# Side-chain swaps in a minibinder against a Catovirus protein

The target is the translation initiation factor IF2/IF5 homologous superfamily domain-containing protein from Catovirus.

Target sequence: MINIRGTILNNDNDPFYRYKMHKPILVNCKNFIAFENIDTVLKDLNREKKLFISFLKINMGINIISKNDLILFPKNIINDELMNSIYKFIEQHVLCPNCKLPETILKNNNIVCNCCCYSGKANIIAIK

Starting binder sequence: SPEELIRLLEEMAEKMKEEAEELIRRIRAAKTKEEKLRVFEEAKEKYREQVSRLIKEYLPEIRKLPQEEQIFLFKMLRYIESLHLREMYEVAQQ

Here is the predicted structure of the unmutated complex.
């Protein structure tokens, strides 16, 4: 488990911080790199897989194959690039526009914060 | 204003401390380490709910602050929450 960005202090040394996510697990396969625990990570972020995949395709400019429950990346992807893209996704689509905490959901094209009760139009991602 | 931010932070932090002290007493009252850890897990969930309710109770006053002060306040409250949860865990380890 790692801390979701947006804390004031060192996140990774505080096991009792409220906003945690599972560390993304990438597995080397013969022809692809698989994001093994993507469903767990997205559950931590309260976001749908389709939205996240669309964001990654645009942000990383790569072909991502979504088949059944697996998300497959080209073999040349670097873990740091994926992590940076995940952090951008959090900043742009998960953090509350008002309080900057990640306690949000998407509801009827709105981002709704359960901490400060902000509600407003969510950022648009073109779903491919 | 900085004065109102500090007032809200101190007032809310004191209430958070009072709630944590009650849960700590429950953890101490447990007889075995296994019981203390079980009571801690229940207290952790309850405390997080209590802090969320406290924040919602104060929202009308918090919303009067400039946005950057609100951001700081919310982040400080979540940090203070984690400090009290750490203290509860340390008591459960005794």
């Amino acid at each position: 488990m790692i801390n979701i960005r947006g804390t004031i202090l060192n996140n990774d040394n505080d096991p009792f911080y409220r906003y945690k996510m599972h560390k993304p697990i990438l597995v080397n396969c013969k022809n692809f790199i698989a994001f093994e625990n993507i469903d767990t990570v997205l559950k931590d972020l309260n976001r749908e897989k389709k939205l996240f995949i669309s964001f990654l395709k645009i942000n990383m400019g790569i072909n991502i194959i979504s088949k059944n429950d697996l998300i497959l990346f080209p073999k040349n992807i670097i873990n740091d690039e994926l992590m940076n893209s995940i952090y951008k996704f959090i900043e742009q689509h998960v953090l509350c526009p008002n309080c900057k905490l990640p306690e949000t959901i998407l509801k009827n094209n709105n981002i709704v914060c359960n901490c400060c009760c902000y509600s407003g139009k969510a950022n648009i991602i073109a779903i491919k | 204003s900085p004065e109102e931010l500090i007032r809200l932070l101190e007032e809310m932090a004191e209430k958070m401390k009072e709630e944590a002290e009650e849960l700590i007493r429950r953890i101490r009252a447990a007889k075995t380490k296994e019981e203390k850890l079980r009571v801690f897990e229940e207290a952790k969930e309850k405390y997080r709910e209590q802090v969320s309710r406290l924040i919602k109770e104060y929202l009308p006053e918090i919303r009067k602050l400039p946005q950057e002060e609100q951001i700081f306040l919310f982040k400080m409250l979540r940090y203070i929450e984690s400090l009290h949860l750490r203290e509860m865990y340390e008591v459960a380890q005794q």

All structures and effects described here are computed predictions, and none rests on a binding measurement.

## Phe74Tyr

Phe74Tyr, in helix 3 of the binder, is predicted to strengthen binding. The phenylalanine rests against target Cys99, Cys115 and Cys116. Tyrosine keeps all three contacts and also reaches target Leu101. It preserves the aromatic ring and extends it by a hydroxyl, so the gain plausibly comes from fuller coverage of this largely nonpolar patch. The mutant becomes the parent sequence.

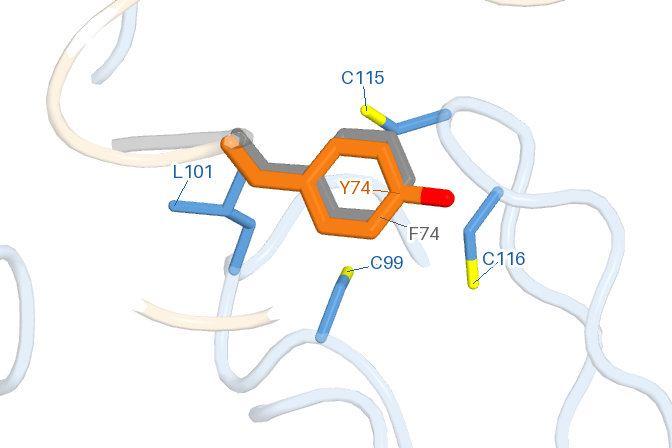
Phe74Tyr is shown with target Cys99, Leu101, Cys115 and Cys116, with the old side chain in gray, the new one in orange and target residues in blue. The close-ups each come from a single predicted structure, whose polar contacts are dashed; some don't hold up in repeat predictions, and the text doesn't count them.

## Arg26Lys + Glu45Ala + Ser52Asp + Ile55Glu

Together, these four swaps are predicted to strengthen binding. In helix 2, the hydrogen bond from Ser52 to target Arg18 becomes a salt bridge from Asp52, although the new carboxylate also lies near the like-charged target Glu103. Glu55 gives up the contact that isoleucine makes with target Cys115. Positions 26 (helix 1) and 45 (helix 2) have no lasting target contact before or after.

Elsewhere, binder Gln70 gains a hydrogen bond to target Asn98, and binder Arg78 loses its salt bridge to target Glu103. The backbone of binder Arg48 no longer bonds to target Arg18, and their positive charges now lie close. The Asp52 salt bridge may help, but no swap is tested separately. All four pass into the parent sequence.

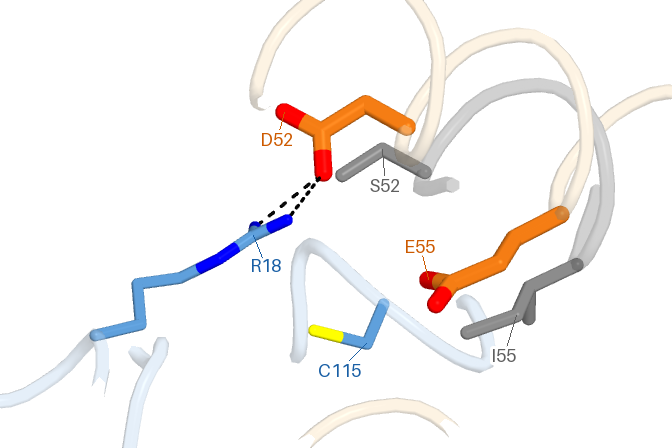
Ser52Asp and Ile55Glu are shown with target Arg18 and Cys115.

## Arg86Glu

Arg86Glu is predicted to weaken binding sharply. In the parent sequence, this helix 3 arginine lies against target Phe16, whereas the mutant has no reliable bound model. Glutamate is shorter and may cover the ring less well. It could also be repelled by target Asp14, with which Arg86 pairs in the starting design. Arginine stays.

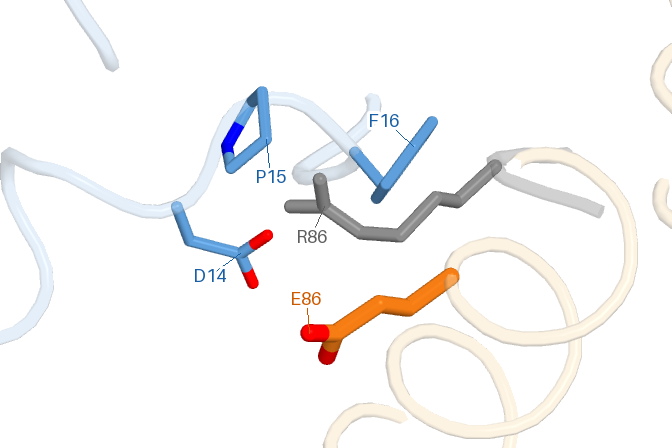
Arg86Glu is shown beside target Asp14, Pro15 and Phe16.

## Tyr74Arg + Lys75Thr + Ser82Asn + Leu85Val

This set of helix 3 swaps is predicted to weaken binding greatly. Arg74 still touches target Leu101 and Cys115 and adds a hydrogen bond to the Cys115 backbone, but loses Cys99 and Cys116. Asn82 keeps serine's hydrogen bond to target Asp14 without its contact with Phe16. Val85, like leucine, touches target Phe16, and position 75 has no stable contact in either design.

Binder Arg48 gains a hydrogen bond to the backbone of target Phe16, while binder Lys56 loses one to the backbone of target Asn114. Thinner nonpolar packing may outweigh the new bonds, though no single swap can be blamed. The mutant is dropped.

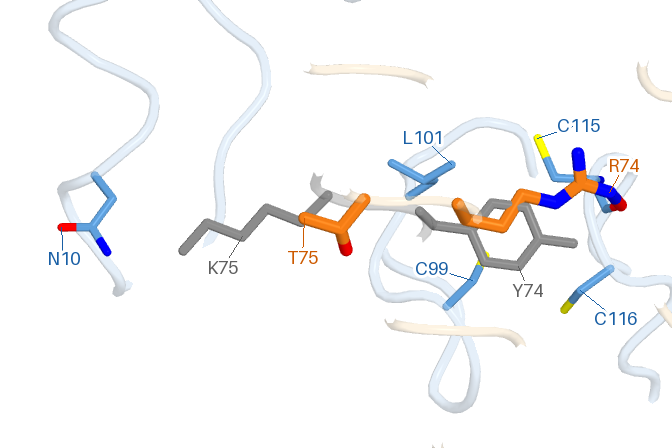
Tyr74Arg and Lys75Thr are shown with target Asn10, Cys99, Leu101, Cys115 and Cys116.

## Phe40Tyr + Arg48Tyr + Lys75Arg + Glu81Phe

A large weakening of binding is predicted for this mutant, whose placement on the target is uncertain. In the parent sequence, Phe40 grazes target Phe16 and Lys75 has no persistent contact. Arg48 lies along target Arg18, and Glu81 forms a salt bridge with it. Aromatic rings can stack on arginine, but phenylalanine cannot replace that charge pairing, which may be part of the cost. None of the swaps is kept.

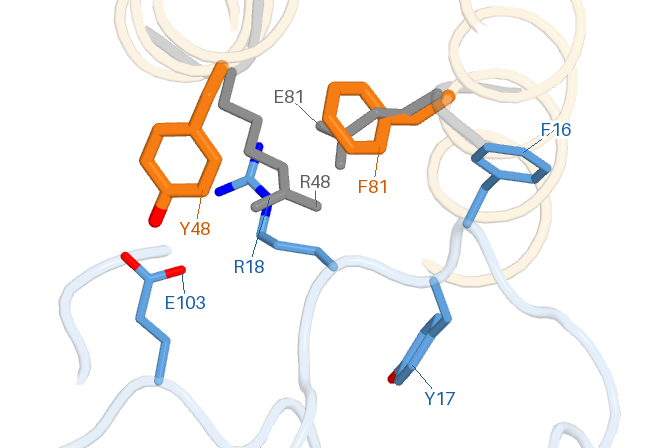
Arg48Tyr and Glu81Phe, laid onto the parent's pose, are shown with target Phe16, Tyr17, Arg18 and Glu103.

## Ile71Ala

Ile71Ala, in helix 3, is predicted to weaken binding substantially. Isoleucine packs against target Cys99 and Lys100, while alanine touches Asn98, Cys99 and Cys116. Binder Leu59 loses target Cys116 and Cys117, and binder Lys56 loses the Asn114 backbone.

New contacts do appear: binder Phe40 packs against target Phe16, and binder Arg48 and Arg63 bond to the backbones of target Phe16 and Cys115, respectively. The bulk of isoleucine may nevertheless be needed to seat the helices properly against the cysteine-rich region. It is retained.

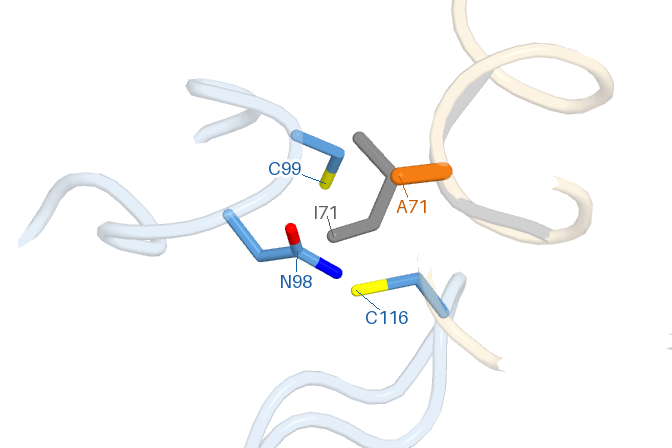
Ile71Ala is shown with target Asn98, Cys99 and Cys116, with the parent binder laid onto the mutant's pose.

## Leu85Gln

Leu85Gln is predicted to weaken binding severely. Leucine in helix 3 offers a nonpolar surface to target Phe16, and with glutamine the complex cannot be modelled with confidence. The two side chains are similar in size, which suggests that a polar amide is a poor partner for the ring. The parent sequence keeps Leu85.

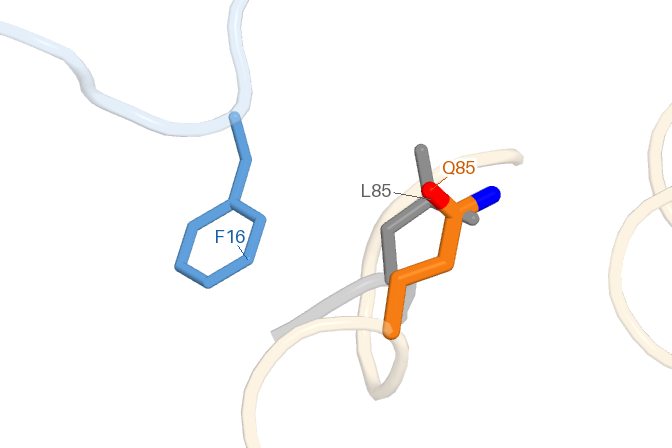
Leu85Gln is shown next to target Phe16.

## Phe40Asp

With Phe40Asp in helix 2, binding is predicted to weaken considerably. Phenylalanine only brushes target Phe16, and aspartate holds no contact at all. The binder shifts on the target, so that Lys56 loses the target Asn114 backbone and Leu59 loses target Cys116 and Cys117. So light a contact hardly explains the effect, and Phe40 may instead support the binder's own helical packing. The swap is discarded.

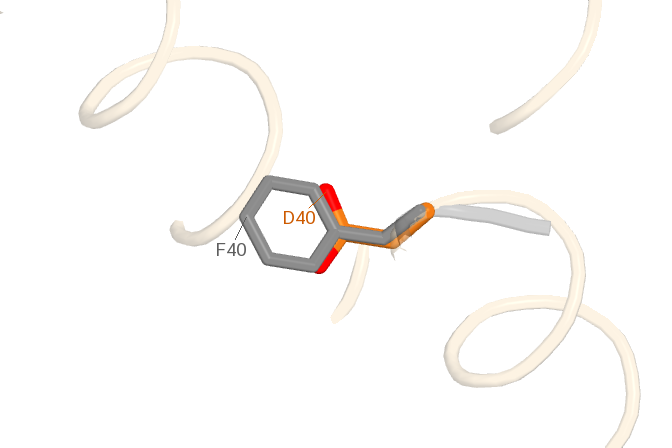
Phe40Asp is shown with the parent binder laid onto the mutant's pose, with no target residue near enough to be drawn.

## Arg78Tyr

Arg78Tyr is predicted to weaken binding markedly. Arg78 in helix 3 packs against target Arg18, Tyr19 and Leu101 and hydrogen-bonds to Tyr19, despite sharing the charge of Arg18. Tyrosine would remove that repulsion, yet the mutant finds no dependable binding position. A rigid ring probably cannot reproduce the reach and hydrogen-bonding geometry of arginine, which remains in the parent sequence.

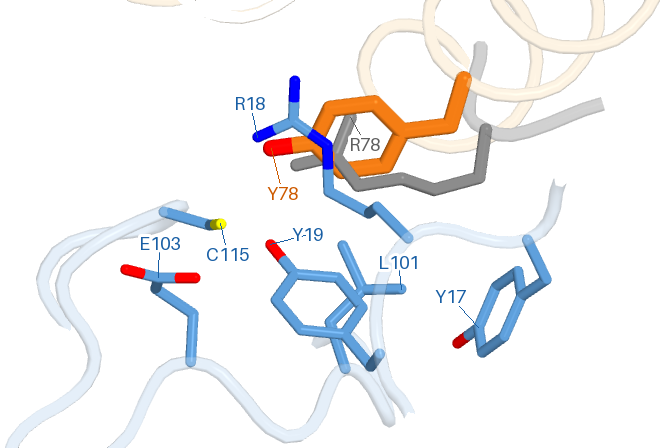
Arg78Tyr is shown with target Tyr17, Arg18, Tyr19, Leu101, Glu103 and Cys115.

## Arg63Leu + Tyr74Leu + Ser82Thr + Arg86Glu

These swaps are predicted to weaken binding greatly, and no reliable complex emerges. Leucine at 63, in helix 2, cannot make arginine's hydrogen bond to the target Cys116 backbone. Leucine at 74 removes the ring that covers the target cysteines, and threonine adds a methyl where Ser82 meets target Asp14 and Phe16. Arg86Glu is already very unfavorable alone, so the result says little about the other three. The parent sequence is unchanged.

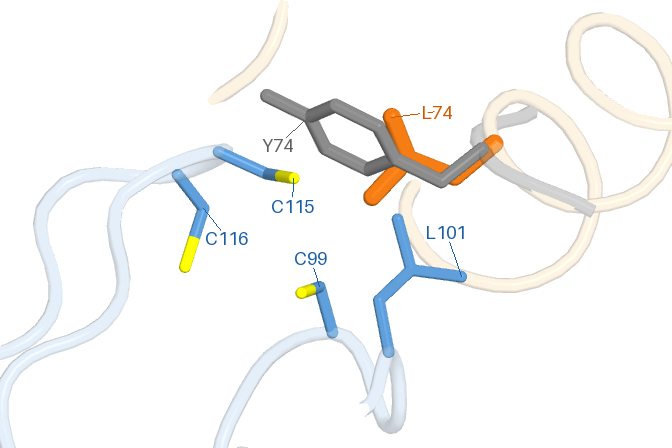
Tyr74Leu, laid onto the parent's pose, is shown with target Cys99, Leu101, Cys115 and Cys116.

## Arg48Glu + Tyr74Phe + Arg78Met + Leu85Trp

Binding is predicted to weaken steeply for this combination, which lacks a trustworthy bound model. Glu48 could in principle attract target Arg18, against which Arg48 packs. However, Phe74 undoes the earlier favorable swap, Met78 cannot replace arginine's hydrogen bond to target Tyr19, and Trp85 may crowd target Phe16. These effects cannot be separated, and the set is left behind.

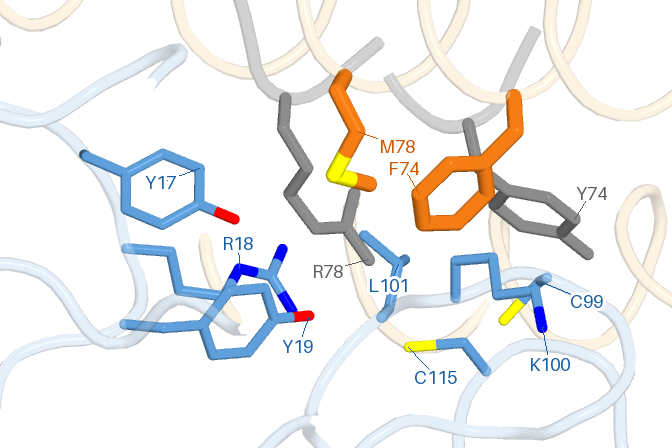
Arg78Met and Tyr74Phe, laid onto the parent's pose, are shown with target Tyr17, Arg18, Tyr19, Cys99, Lys100, Leu101 and Cys115.

## Ser82Asp

On its own, Ser82Asp is predicted to weaken binding sharply. The small helix 3 serine hydrogen-bonds to target Asp14 while fitting against Phe16, and the mutant has no well-defined position on the target. Aspartate would replace a hydrogen-bond donor with a negative charge facing another carboxylate, a likely source of repulsion. Serine is kept.

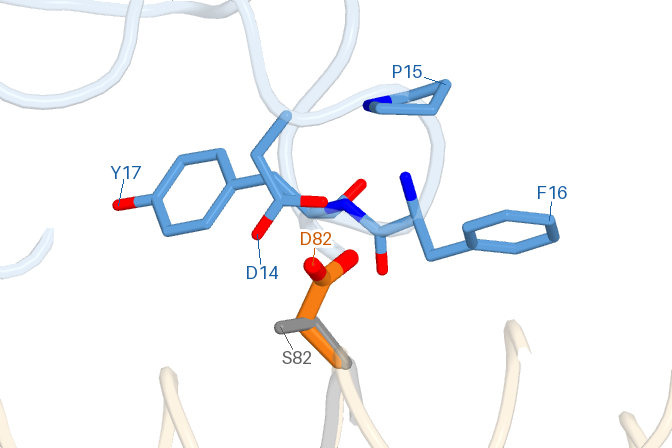
Ser82Asp, laid onto the parent's pose, is shown with target Asp14, Pro15, Phe16 and Tyr17.

## Asp52Leu + Lys56Gln + Ile71Gln + Tyr89Asn

This mutant is predicted to weaken binding by a wide margin, leaving its contacts unresolved. In helix 2, it removes the charge that pairs with target Arg18 and shortens the lysine that reaches the target Asn114 backbone. In helix 3, polar amides replace Ile71, which meets target Cys99 and Lys100, and Tyr89, which meets target Phe16. Any of these changes could contribute, and none is adopted.

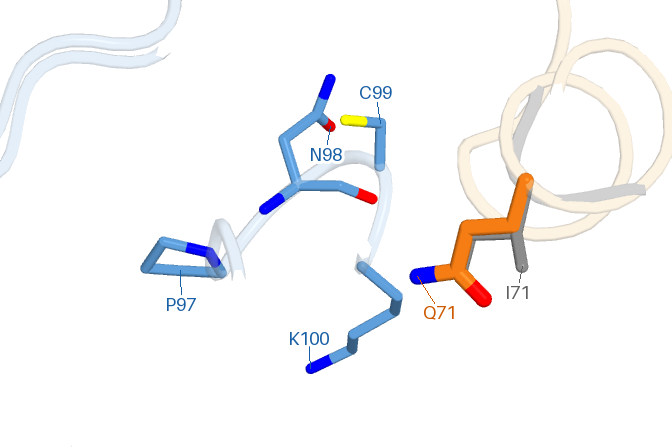
Ile71Gln, laid onto the parent's pose, is shown with target Pro97, Asn98, Cys99 and Lys100.

## Arg48Trp + Val51Trp + Ser82Tyr + Arg86Phe

Introducing these four aromatic residues is predicted to weaken binding severely. In the parent sequence, Arg48 packs against target Arg18 and Val51 just reaches it, while Ser82 and Arg86 adjoin target Phe16. The mutant cannot be placed reliably, perhaps because so many rings overfill the space around this target loop. The parent sequence stands.

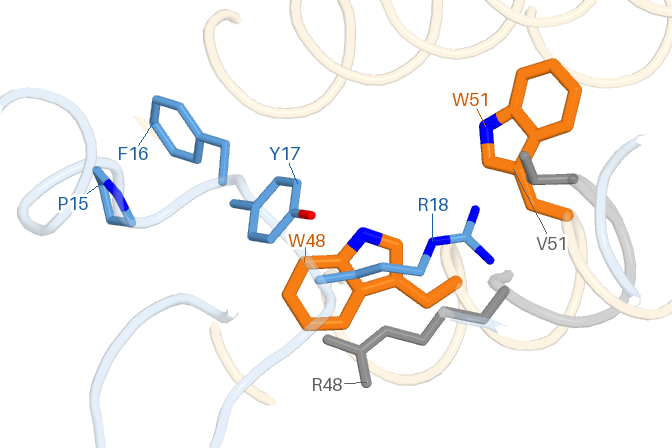
Arg48Trp and Val51Trp are shown with target Pro15, Phe16, Tyr17 and Arg18.

## Glu11Lys + Asp52Lys + Ile80Leu + Ser82Asn

The combination is predicted to weaken binding substantially, with no convincing bound arrangement. Glu11 in helix 1 and Ile80 in helix 3 have no regular target contact in the parent sequence. Lys52 would turn a salt bridge with target Arg18 into a meeting of like charges, and Asn82 enlarges the side chain beside target Asp14 and Phe16. These two are the likelier causes, although neither is isolated. All four swaps are dropped.

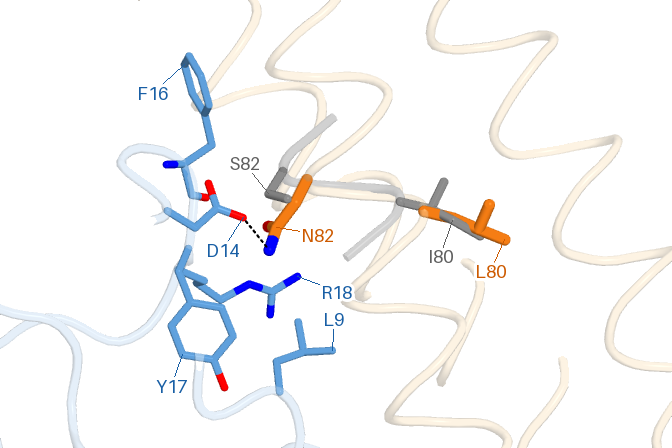
Ser82Asn and Ile80Leu are shown with target Leu9, Asp14, Phe16, Tyr17 and Arg18.

## Arg48Gln + Gln67Asn + Glu81Arg + Tyr89Gln

Here binding is predicted to weaken greatly, and the modelled complex is unreliable. Gln48 removes a positive charge beside target Arg18, but Arg81 adds one in place of a salt bridge partner. Asn67 may be too short for glutamine's hydrogen bonds to the backbone of target Pro97 and Asn98, and Gln89 takes a ring away from target Phe16. The share of each is unknown, and the mutant is set aside.

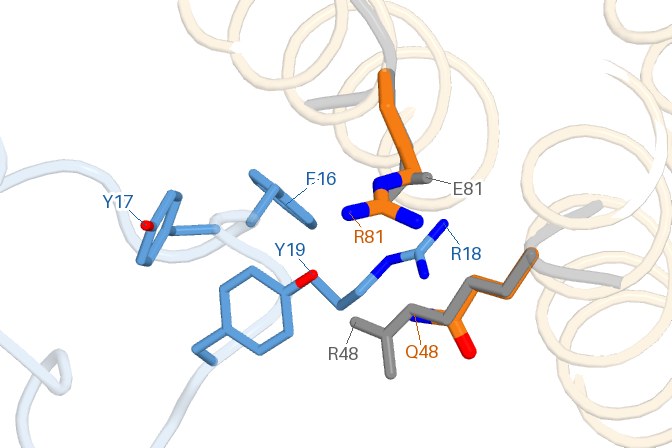
Arg48Gln and Glu81Arg, laid onto the parent's pose, are shown with target Phe16, Tyr17, Arg18 and Tyr19.

## Asp52Phe + Leu59Arg + Arg63Pro + Gln70Met

These swaps are predicted to weaken binding drastically, and no credible complex results. Phe52 forfeits the salt bridge to target Arg18, and Arg59 puts a charge where leucine packs against target Cys116 and Cys117. Pro63 and Met70 cannot supply the side-chain hydrogen bonds to the target Cys116 backbone and to Asn98, and proline may also distort helix 2. With several possible causes, none can be singled out. The parent sequence is retained.

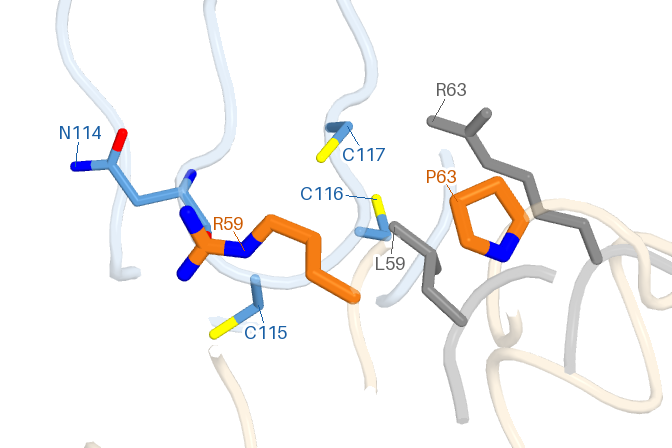
Leu59Arg and Arg63Pro are shown with target Asn114, Cys115, Cys116 and Cys117.

## Asp52Glu

Asp52Glu is predicted to weaken binding markedly. Like aspartate, glutamate forms a salt bridge with target Arg18 and lies near target Glu103, so the contacts do not explain the loss. The extra methylene may position the charge less well between the two, and a negative charge alone appears insufficient. Asp52 stays.

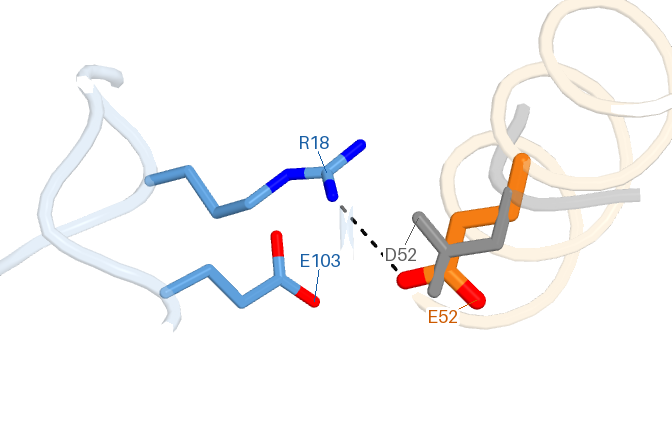
Asp52Glu is shown with target Arg18 and Glu103.

## Phe40Leu + Glu81Tyr + Arg86Glu + Tyr89His

A large weakening of binding is predicted for this mutant, whose position on the target remains undetermined. Tyr81 removes a salt bridge partner of target Arg18, while the other three swaps alter residues bordering target Phe16. Arg86Glu could account for the result by itself, so the others cannot be judged individually. None is carried forward.

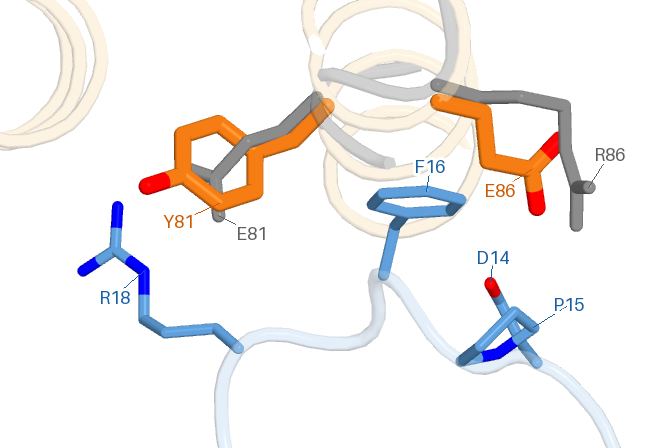
Arg86Glu and Glu81Tyr, laid onto the parent's pose, are shown with target Asp14, Pro15, Phe16 and Arg18.

## Final design and target preferences

The best design carries Arg26Lys + Glu45Ala + Ser52Asp + Ile55Glu + Phe74Tyr. It is predicted to bind far more strongly than the starting design, and its interface is modelled with confidence.

Final binder sequence: SPEELIRLLEEMAEKMKEEAEELIRKIRAAKTKEEKLRVFEEAKAKYREQVDRLEKEYLPEIRKLPQEEQIFLYKMLRYIESLHLREMYEVAQQ

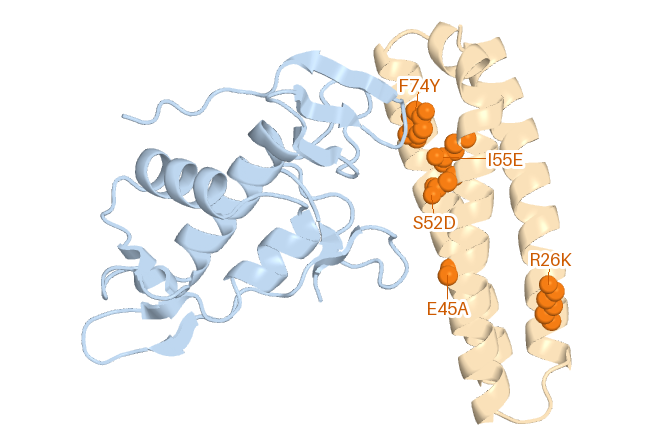
The final complex is shown with the target in pale blue, the binder in pale orange and side chains that differ from the start as orange spheres.

The predictions favor a binder whose helices 2 and 3 span two regions of the target. At the cysteine-rich region, they favor tyrosine at binder position 74 and a bulky nonpolar residue at 71. Binder Leu59 adds packing, and Lys56, Arg63, Gln67 and Gln70 supply hydrogen bonds, mostly to the target backbone, although none of these five is tested alone.

At the region from target Asp14 to Tyr19, the predictions favor nonpolar Leu85 and long Arg86 against target Phe16, joined by Tyr89, with a small hydrogen-bond donor, Ser82, facing target Asp14. Target Arg18 pairs with binder Asp52 and Glu81 and packs against Arg48 and Arg78, the last also bonding to target Tyr19.

The predictions argue against acidic residues at binder positions 40, 82 and 86, a polar amide at 85, alanine at 71, tyrosine at 78 and lengthening Asp52 to glutamate. Overall, they favor keeping the nonpolar packing intact and matching polar side chains to this target in length as well as charge.